# A minibinder against beta-barrel assembly-enhancing protease

The binder covers a mostly helical surface, part hydrophobic and part polar, on beta-barrel assembly-enhancing protease from Candidatus Thorarchaeota. The target sequence may represent one domain of the protein.

Target: MGGHRNNRTCEQLSETEIEDENILGHFQEAIQRVEVSGEMRSAIGVEYACLRSMMLEPRNATMWNALALVYMMSDCAQEAEEAIERSLDIDTSNAWTWTIWGDLLRQEGRLMESERAYRMATELDPNDIHAMRYLAVLRSERGAHPEAVDLFQTLISFTPNDQDLWDAYATCLRRLTD

Starting 68-residue binder: MDLRERFEEILEEVRDLLDEDSLAYFYLDHYGEDFFDVVLDIAEEDPDVDVEELIEDFLYMFLYFSRQ

Predicted structure:
């Protein structure tokens, strides 16, 4: 059993159906049978609590965001994406949702989709320096240098002492003037 | 018992142990209120939940799964 790659646990969780009362019972039994690390116990506990809560109130976008984060941190990318899709079906205006999705997509190498998610996050929350940084980096890497330069200038105004940011900005400027 | 005070206490403990450049630190620092709302929603919907254990599980999850 790999703590960060427990496919059995992820598979059980990915089959969650909110209307199916037996899902929680099967989940509870599986936890009792499987020896898991402390890290997995915390994640499984949070997931269990979220699923129980959603049996009573299934249209809770914030709860789907929390679940998506649990899945992403547990290296369960497909389950995280499904939770994000459920959250977006309820509320498309929560920047938190788009930031999680941008991070998930980037980790999966789906860079154009990640860029679109980060753009939504920064439009909804202009103070999300994290989403803005990755948006700038992704645009720079695909050659959209003018758009990346604008973002880097904004980021520098937030964190002017960040040398890594200045290095990325300089690299982008050099490529723009090639 | 003050749930917000307990949540903030553990949140500060976890943030102090995280790398400030980590993804986990970012989520806790920027979305802490959303995480507190999740705890409140669960506690309201499920009277059997051990709220202090949930707070610990939720916040320490970030510490256990943080990556560099």
């Amino acid at each position: 059993m790999g703590g960060h790659r427990n496919n059995r646990t992820c598979e059980q969780l990915s089959e969650t159906e909110i209307e199916d009362e037996n899902i929680l019972g099967h989940f509870q039994e599986a936890i009792q049978r499987v020896e898991v690390s402390g890290e997995m116990r915390s994640a499984i506990g949070v997931e269990y609590a979220c699923l129980r809560s959603m049996m009573l109130e299934p249209r809770n976008a914030t709860m789907w965001n929390a679940l998506a984060l649990v899945y992403m941190m547990s290296d369960c990318a497909q389950e995280a994406e499904e939770a994000i899709e459920r959250s977006l079906d309820i509320d498309t205006s929560n920047a938190w949702t788009w930031t999680i999705w941008g991070d998930l997509l980037r980790q999966e190498g789906r860079l154009m989709e990640s860029e679109r998610a980060y753009r939504m996050a920064t439009e909804l929350d202009p103070n999300d320096i994290h989403a803005m940084r990755y948006l700038a980096v992704l645009r720079s890497e695909r050659g959209a240098h003018p758009e990346a330069v604008d973002l880097f200038q904004t980021l520098i105004s937030f964190t002017p002492n960040d040398q890594d940011l200045w290095d990325a900005y300089a690299t982008c400027l050099r490529r723009l003037t090639d | 018992m003050d749930l917000r005070e307990r949540f903030e206490e553990i949140l500060e403990e976890v943030r102090d142990l995280l790398d400030e450049d980590s993804l986990a630190y970012f989520y806790l620092d920027h979305y802490g209120e959303d995480f507190f709302d999740v705890v409140l929603d669960i506690a309201e919907e499920d009277p059997d939940v051990d709220v202090e254990e949930l707070i610990e599980d939720f916040l320490y999850m970030f510490l256990y799964f943080s990556r560099q």

The binder meets this surface mainly through its second and third helices. All structures and outcomes here come from computation, not from experiment.

## 1. D34K/D41Q

Both substitutions lie in helix 2, where Asp34 rests against target Trp96 and Asp41 hydrogen-bonds to target Asn60. When D34K/D41Q is introduced into the starting binder, predicted binding improves, and this becomes the working design.

Both contacts survive a shift in pose, and Gln41 also reaches target Met63. Longer side chains and less negative charge may suit this acidic target.

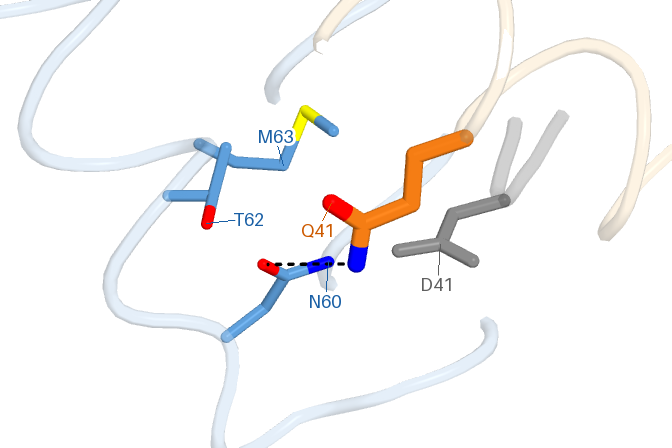
D41Q beside target Asn60, Thr62 and Met63, with the old side chain gray, the new one orange and target residues blue. The close-ups each come from a single predicted structure, whose polar contacts are dashed; the text follows the consensus of the predictions, so the two can differ.

## 2. E56D/F62P

In helix 3, Glu56 grazes target Ser42 and Phe62 lies against target Met73. Once E56D/F62P is made, the modelled interaction is severely undermined.

Pro62 still touches target Met73, while Asp56 has no lasting partner. Proline lacks a backbone amide hydrogen and probably disturbs the helix.

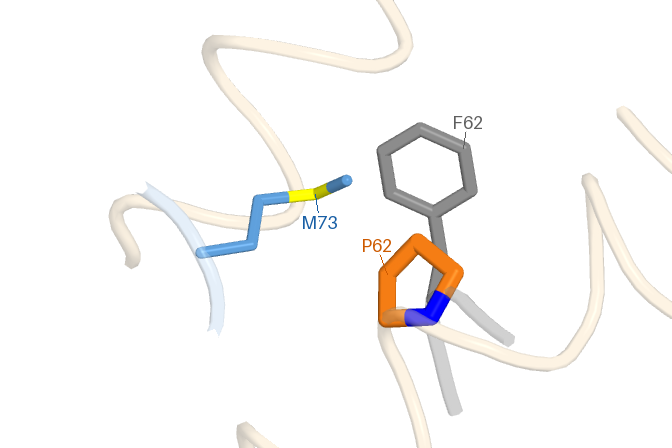
F62P beside target Met73.

## 3. H30K/K34R/I42E/Y60F

The binder's His30 hydrogen-bonds to target His130, Lys34 meets target Trp96, Ile42 contacts target Ala49 and Met63, and Tyr60 is peripheral. It is through H30K/K34R/I42E/Y60F that the binder is modified, and its predicted affinity falls steeply.

No reliable placement emerges. Putting a charge on Ile42's hydrophobic patch is one plausible cause.

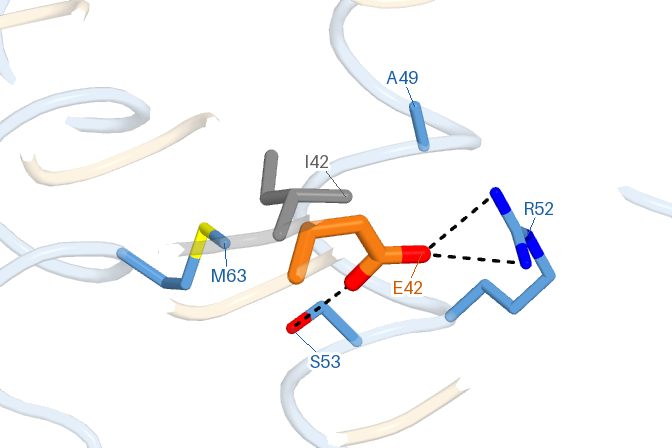
I42E with target Ala49, Arg52, Ser53 and Met63.

## 4. F58N/L63M

In helix 3, Phe58 covers target Val46 and Leu63 only brushes target Glu39. When F58N/L63M is introduced into the working design, predicted binding declines sharply.

The binding arrangement becomes uncertain. Small, polar asparagine is probably a poor replacement for a ring against valine.

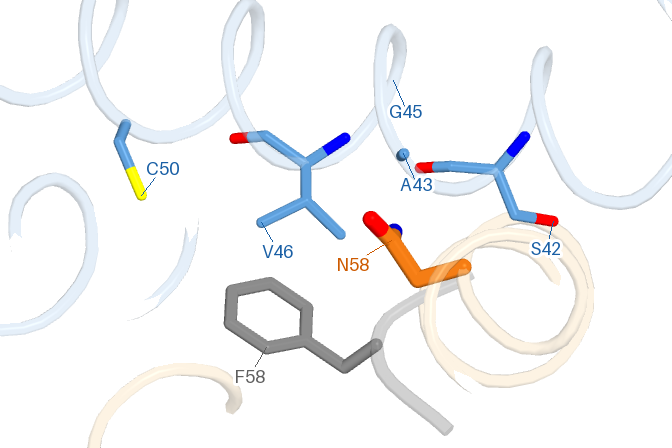
F58N overlaid on the earlier pose, near target Ala43, Val46 and Cys50.

## 5. Y31F/D57T

The binder's Tyr31 sits among target Leu69, Trp96, Thr99 and Ile100 and hydrogen-bonds to target Asp103, while Asp57 bonds to target Ser42. Once Y31F/D57T is made, the computed interaction is greatly weakened.

Phe31 keeps only target Trp96 and Thr99, and Thr57 touches target Ser42 without bonding. Either lost hydrogen bond could matter.

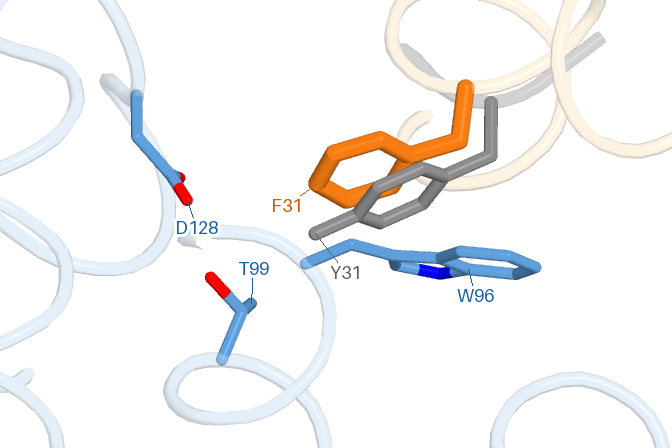
Y31F near target Trp96, Thr99 and Asp128, with the old binder overlaid on the new pose.

## 6. Y64I/R67Y

Late in helix 3, Tyr64 lies against target Glu39 and Met40, and Arg67 forms a salt bridge with that glutamate. It is through Y64I/R67Y that the binder is altered, and its expected affinity drops steeply.

Ile64 retains only target Glu39, and Tyr67 finds no stable partner. Losing both the charge pair and some packing likely loosens this end.

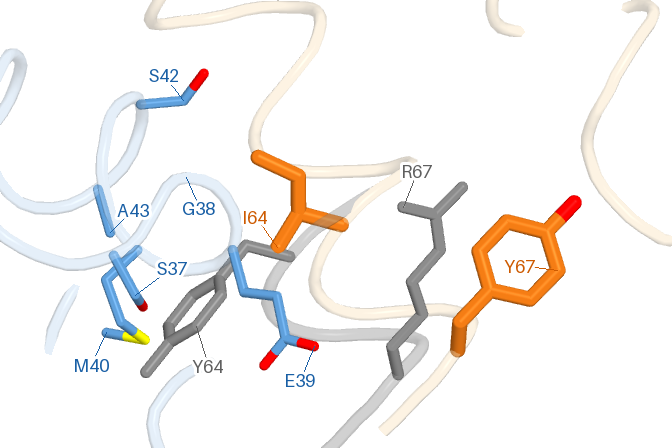
Y64I/R67Y beside target Glu39, Met40 and Ser42.

## 7. F26Y/D46Y

The binder's Phe26 contacts target His130 and Tyr134, while Asp46, in a loop, pairs with target Arg52. When F26Y/D46Y is introduced, predicted binding declines substantially.

The pose shifts, with Tyr26 hydrogen-bonding to target Asp128 and Tyr46 to the backbone of target Arg52. These bonds apparently cannot offset the lost salt bridge and the rearrangement.

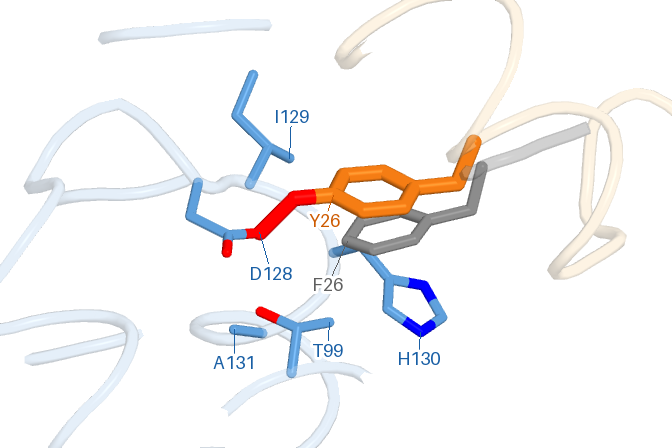
F26Y near target Asp128 and His130, with the old binder overlaid on the new pose.

## 8. D46G/F65Y

The binder's Asp46 pairs with target Arg52, and Phe65 nestles against target Ala43, Val70, Met73 and Ser74. Once D46G/F65Y is made, the modelled interaction is undermined.

In a shifted pose, Tyr65 keeps target Met73 and bonds to target Gln107. Gly46 cannot form the salt bridge, a loss shared with candidate 7 that may contribute to both results.

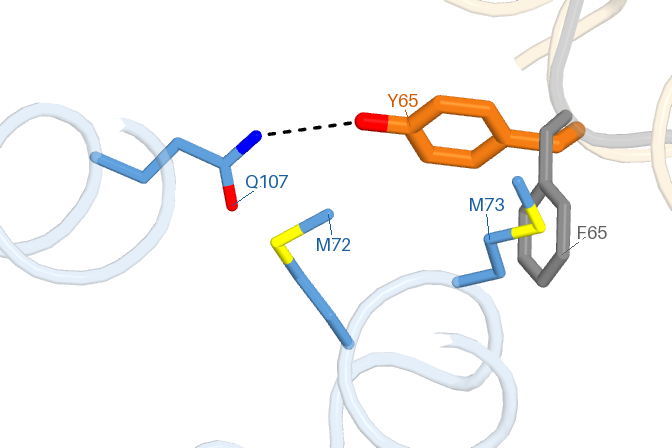
F65Y near target Met73 and Gln107, with the old binder overlaid on the new pose.

## 9. Y27N/Y64L

The binder's Tyr27 spans target Leu69, Met72, Met73 and Asp103 and hydrogen-bonds to target Gln107, while Tyr64 meets target Glu39 and Met40. It is through Y27N/Y64L that the binder is changed, and its predicted affinity falls markedly.

Asn27 hardly reaches the target, and Leu64 keeps only target Met40. Removing Tyr27's broad contact probably costs much.

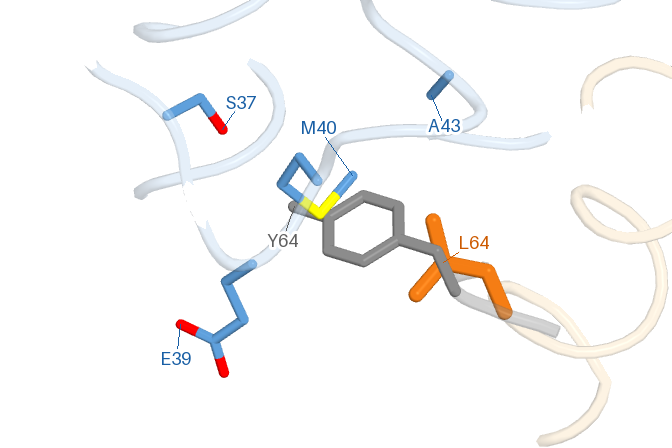
Y64L beside target Glu39, Met40 and Ala43.

## 10. V38Y/E45H

In helix 2, Val38 fits among target Met63, Ala66 and Trp96, and Glu45 hydrogen-bonds to target Ser53 and Asn60. When V38Y/E45H is introduced, predicted binding declines drastically.

The model cannot place this candidate with confidence. Tyrosine may be too bulky for the space that valine fills.

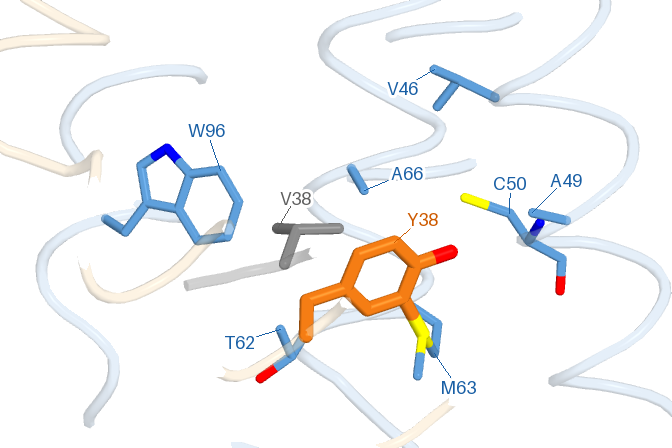
V38Y among target Met63, Ala66 and Trp96.

## 11. E45D/L54R/F58Y/Y60F

The binder's Glu45 bonds to target Ser53 and Asn60, Phe58 covers target Val46, and Leu54 and Tyr60 make only glancing contact. Once E45D/L54R/F58Y/Y60F is made, the computed interaction is badly undermined.

No dependable pose remains to explain why. Added polarity at positions 54 and 58, which face hydrophobic target residues, is a possibility.

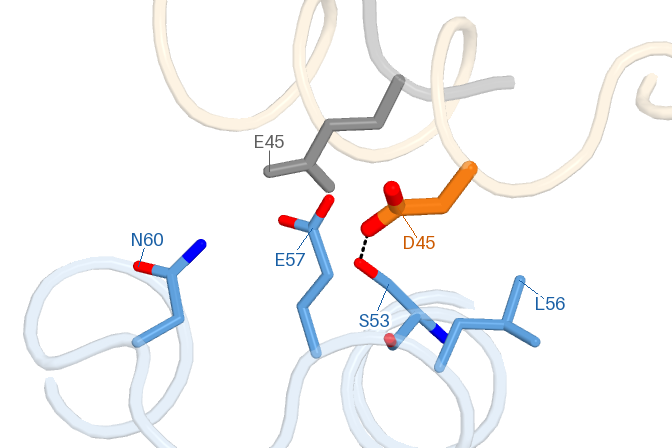
E45D near target Ser53, Glu57 and Asn60.

## 12. Y64E/Q68R

The binder's Tyr64 lies against target Glu39 and Met40, while terminal Gln68 has no regular partner. It is through Y64E/Q68R that the binder is modified, and its predicted affinity rises. This candidate becomes the working design.

Glu64 hydrogen-bonds to the backbone of target Arg41, Ser42 and Ala43 and to the serine side chain. Its carboxylate likely caps the exposed amides at the start of that helix, which isoleucine and leucine cannot do. Arg68 adds salt bridges to target Glu35 and Asp75, so either substitution may help.

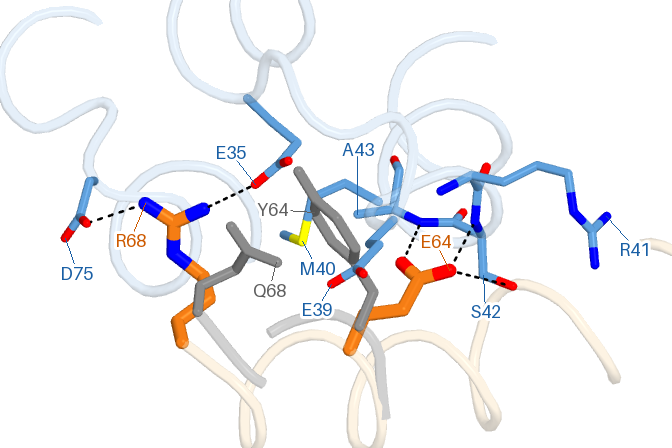
Y64E/Q68R with target Glu35, Arg41, Ser42, Ala43 and Asp75.

## 13. L23E/F26I/F35L/F65A

The binder's Leu23 skims target Met73 and Gln107. Phe26 meets target His130 and Tyr134, Phe35 target Ala66 and Leu69, and Phe65 target Met40, Ala43, Val70 and Met73. When L23E/F26I/F35L/F65A is introduced, predicted binding improves, and all four substitutions enter the working design.

Glu23 gains a salt bridge to target Arg106 and a hydrogen bond to target Gln107, plausibly driving the gain. Ile26, Leu35 and Ala65 all touch less than before, so those rings appear dispensable here.

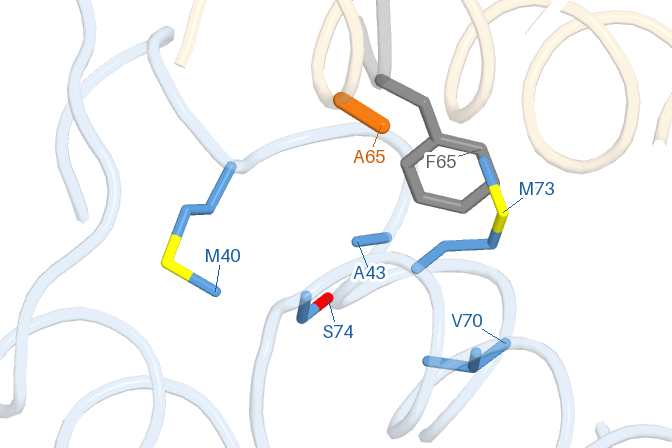
F65A near target Ala43, Val70 and Met73.

## 14. E23F/F58E

The binder's Glu23 engages target Arg106 and Gln107, and Phe58 covers target Val46. Once E23F/F58E is made, the modelled interaction is strongly undermined.

The candidate has no trustworthy placement. Removing a charge pair and setting a carboxylate against a hydrophobic patch could each be responsible.

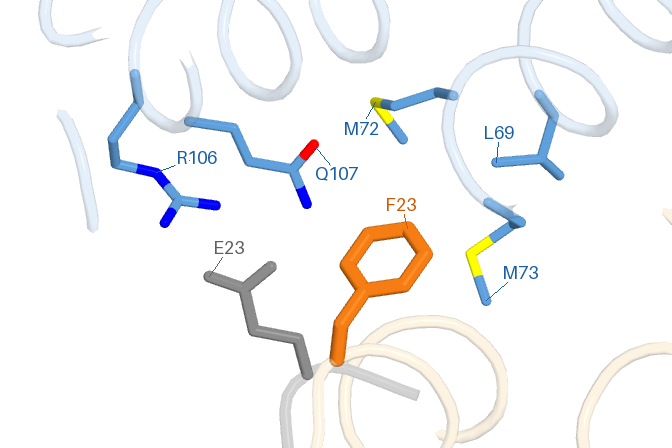
E23F overlaid on the earlier pose, near target Met73, Arg106 and Gln107.

## 15. L35Y/E45K/M61F/A65I

The binder's Leu35 touches target Leu69, Glu45 bonds to target Ser53, Met61 spans target Ser42, Ala43, Val46 and Val70, and Ala65 meets target Met73. It is through L35Y/E45K/M61F/A65I that the binder is altered, and its expected affinity holds about steady. The working design stays.

Tyr35 bonds to the backbone of target Ala66, and Lys45 pairs with target Glu57. Phe61 trades target Val46 for Met73, which Ile65 also touches. Gains and losses may cancel.

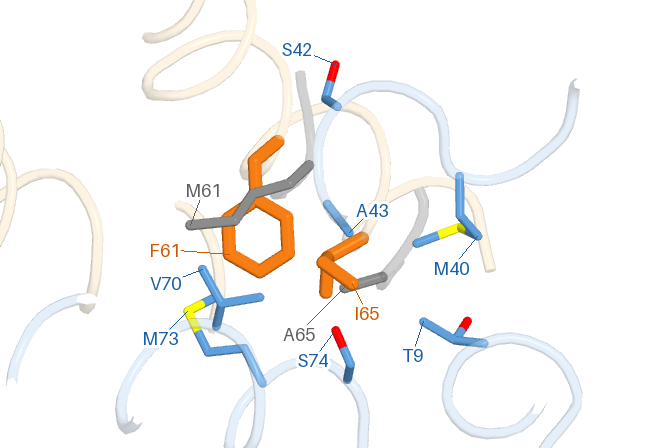
M61F/A65I near target Ala43, Val70 and Met73.

## 16. E23T/L35S/D57M/R68Q

The binder's Glu23 engages target Arg106 and Gln107, Leu35 touches target Leu69, Asp57 touches target Ser42, and Arg68 now makes only faint contact. When E23T/L35S/D57M/R68Q is introduced, predicted binding is roughly unchanged, and the working design is kept.

Thr23 loses the salt bridge and Ser35 loses contact, while Met57 adds target Gly45 and Gln68 rests on target Ser74. The new packing may compensate, or Glu23 may matter less than candidate 13 suggests.

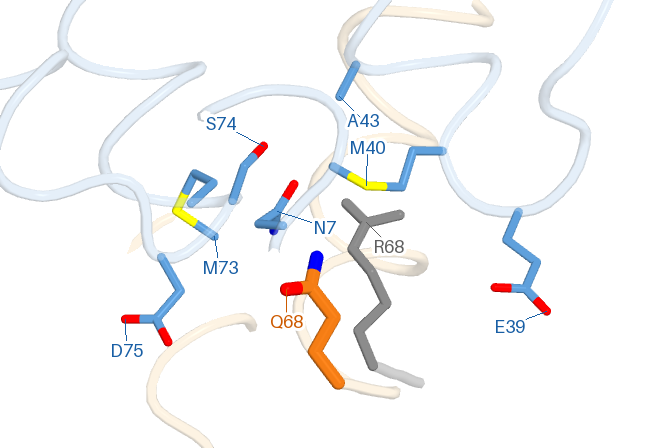
R68Q near target Met73, Ser74 and Asp75.

## 17. Y31F/E64D

The binder's Tyr31 hydrogen-bonds to target Asp103 and the backbone of target Ile100, while Glu64 bonds to the target backbone from Arg41 to Ala43. Once Y31F/E64D is made, the computed interaction is weakened.

Phe31 loses both bonds, and Asp64 keeps only a bond to target Ser42. The missing hydroxyl and the shorter reach probably both count, though neither is tested alone.

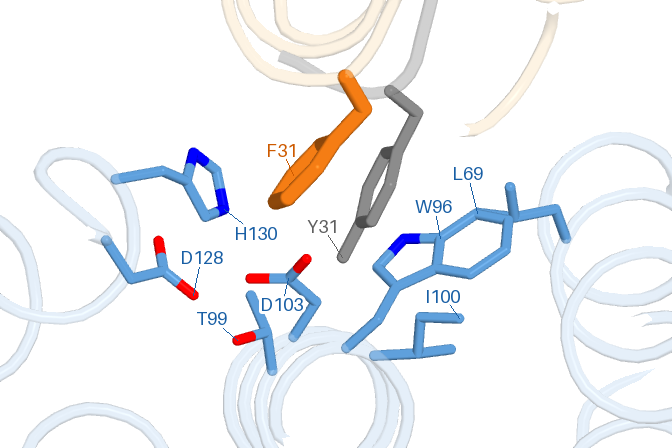
Y31F near target Trp96, Ile100 and Asp103.

## What the predictions favor

The best design is candidate 13, which carries the substitutions of candidates 1 and 12. Its predicted binding is far better than the starting binder's, and its interface is modelled with confidence.

Final binder: MDLRERFEEILEEVRDLLDEDSEAYIYLDHYGEKLFDVVLQIAEEDPDVDVEELIEDFLYMFLEASRR

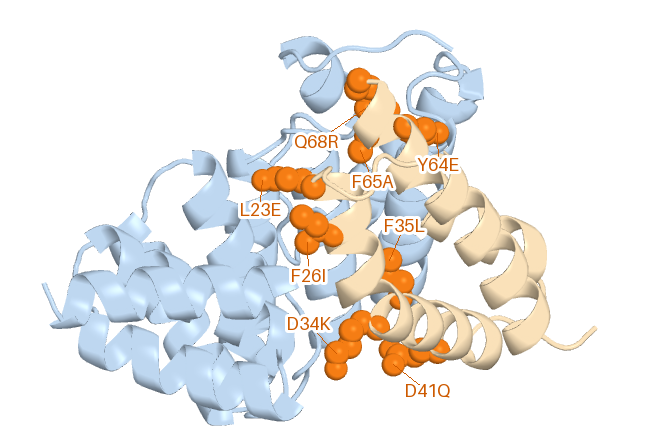
The final complex, with the target pale blue, the binder pale orange and side chains that differ from the start as orange spheres.

Every candidate combines substitutions, so single-position preferences are inferences. In helix 2, the predictions favor tyrosines at 27 and 31, whose rings cover the target's Met72, Met73, Leu69 and Trp96 while they hydrogen-bond around target Gln107 and Asp103. They favor compact hydrophobic residues at 38 and 42, against target Met63, and phenylalanine at 58, over target Val46.

At the edges, they favor a glutamate at binder position 64 to reach the target backbone from Arg41 to Ala43, and an aspartate at 46 for target Arg52. Lys34 and Gln41 suit the binder's contacts with target Trp96 and Asn60. Glu23 complements target Arg106 but appears replaceable, and binder positions 35, 61, 65 and 68 tolerate some variety.

The predictions argue against proline within helix 3, bulk at 38, polar or charged residues at 42 and 58, removing Tyr31's hydroxyl, and shortening Tyr27 or Glu64.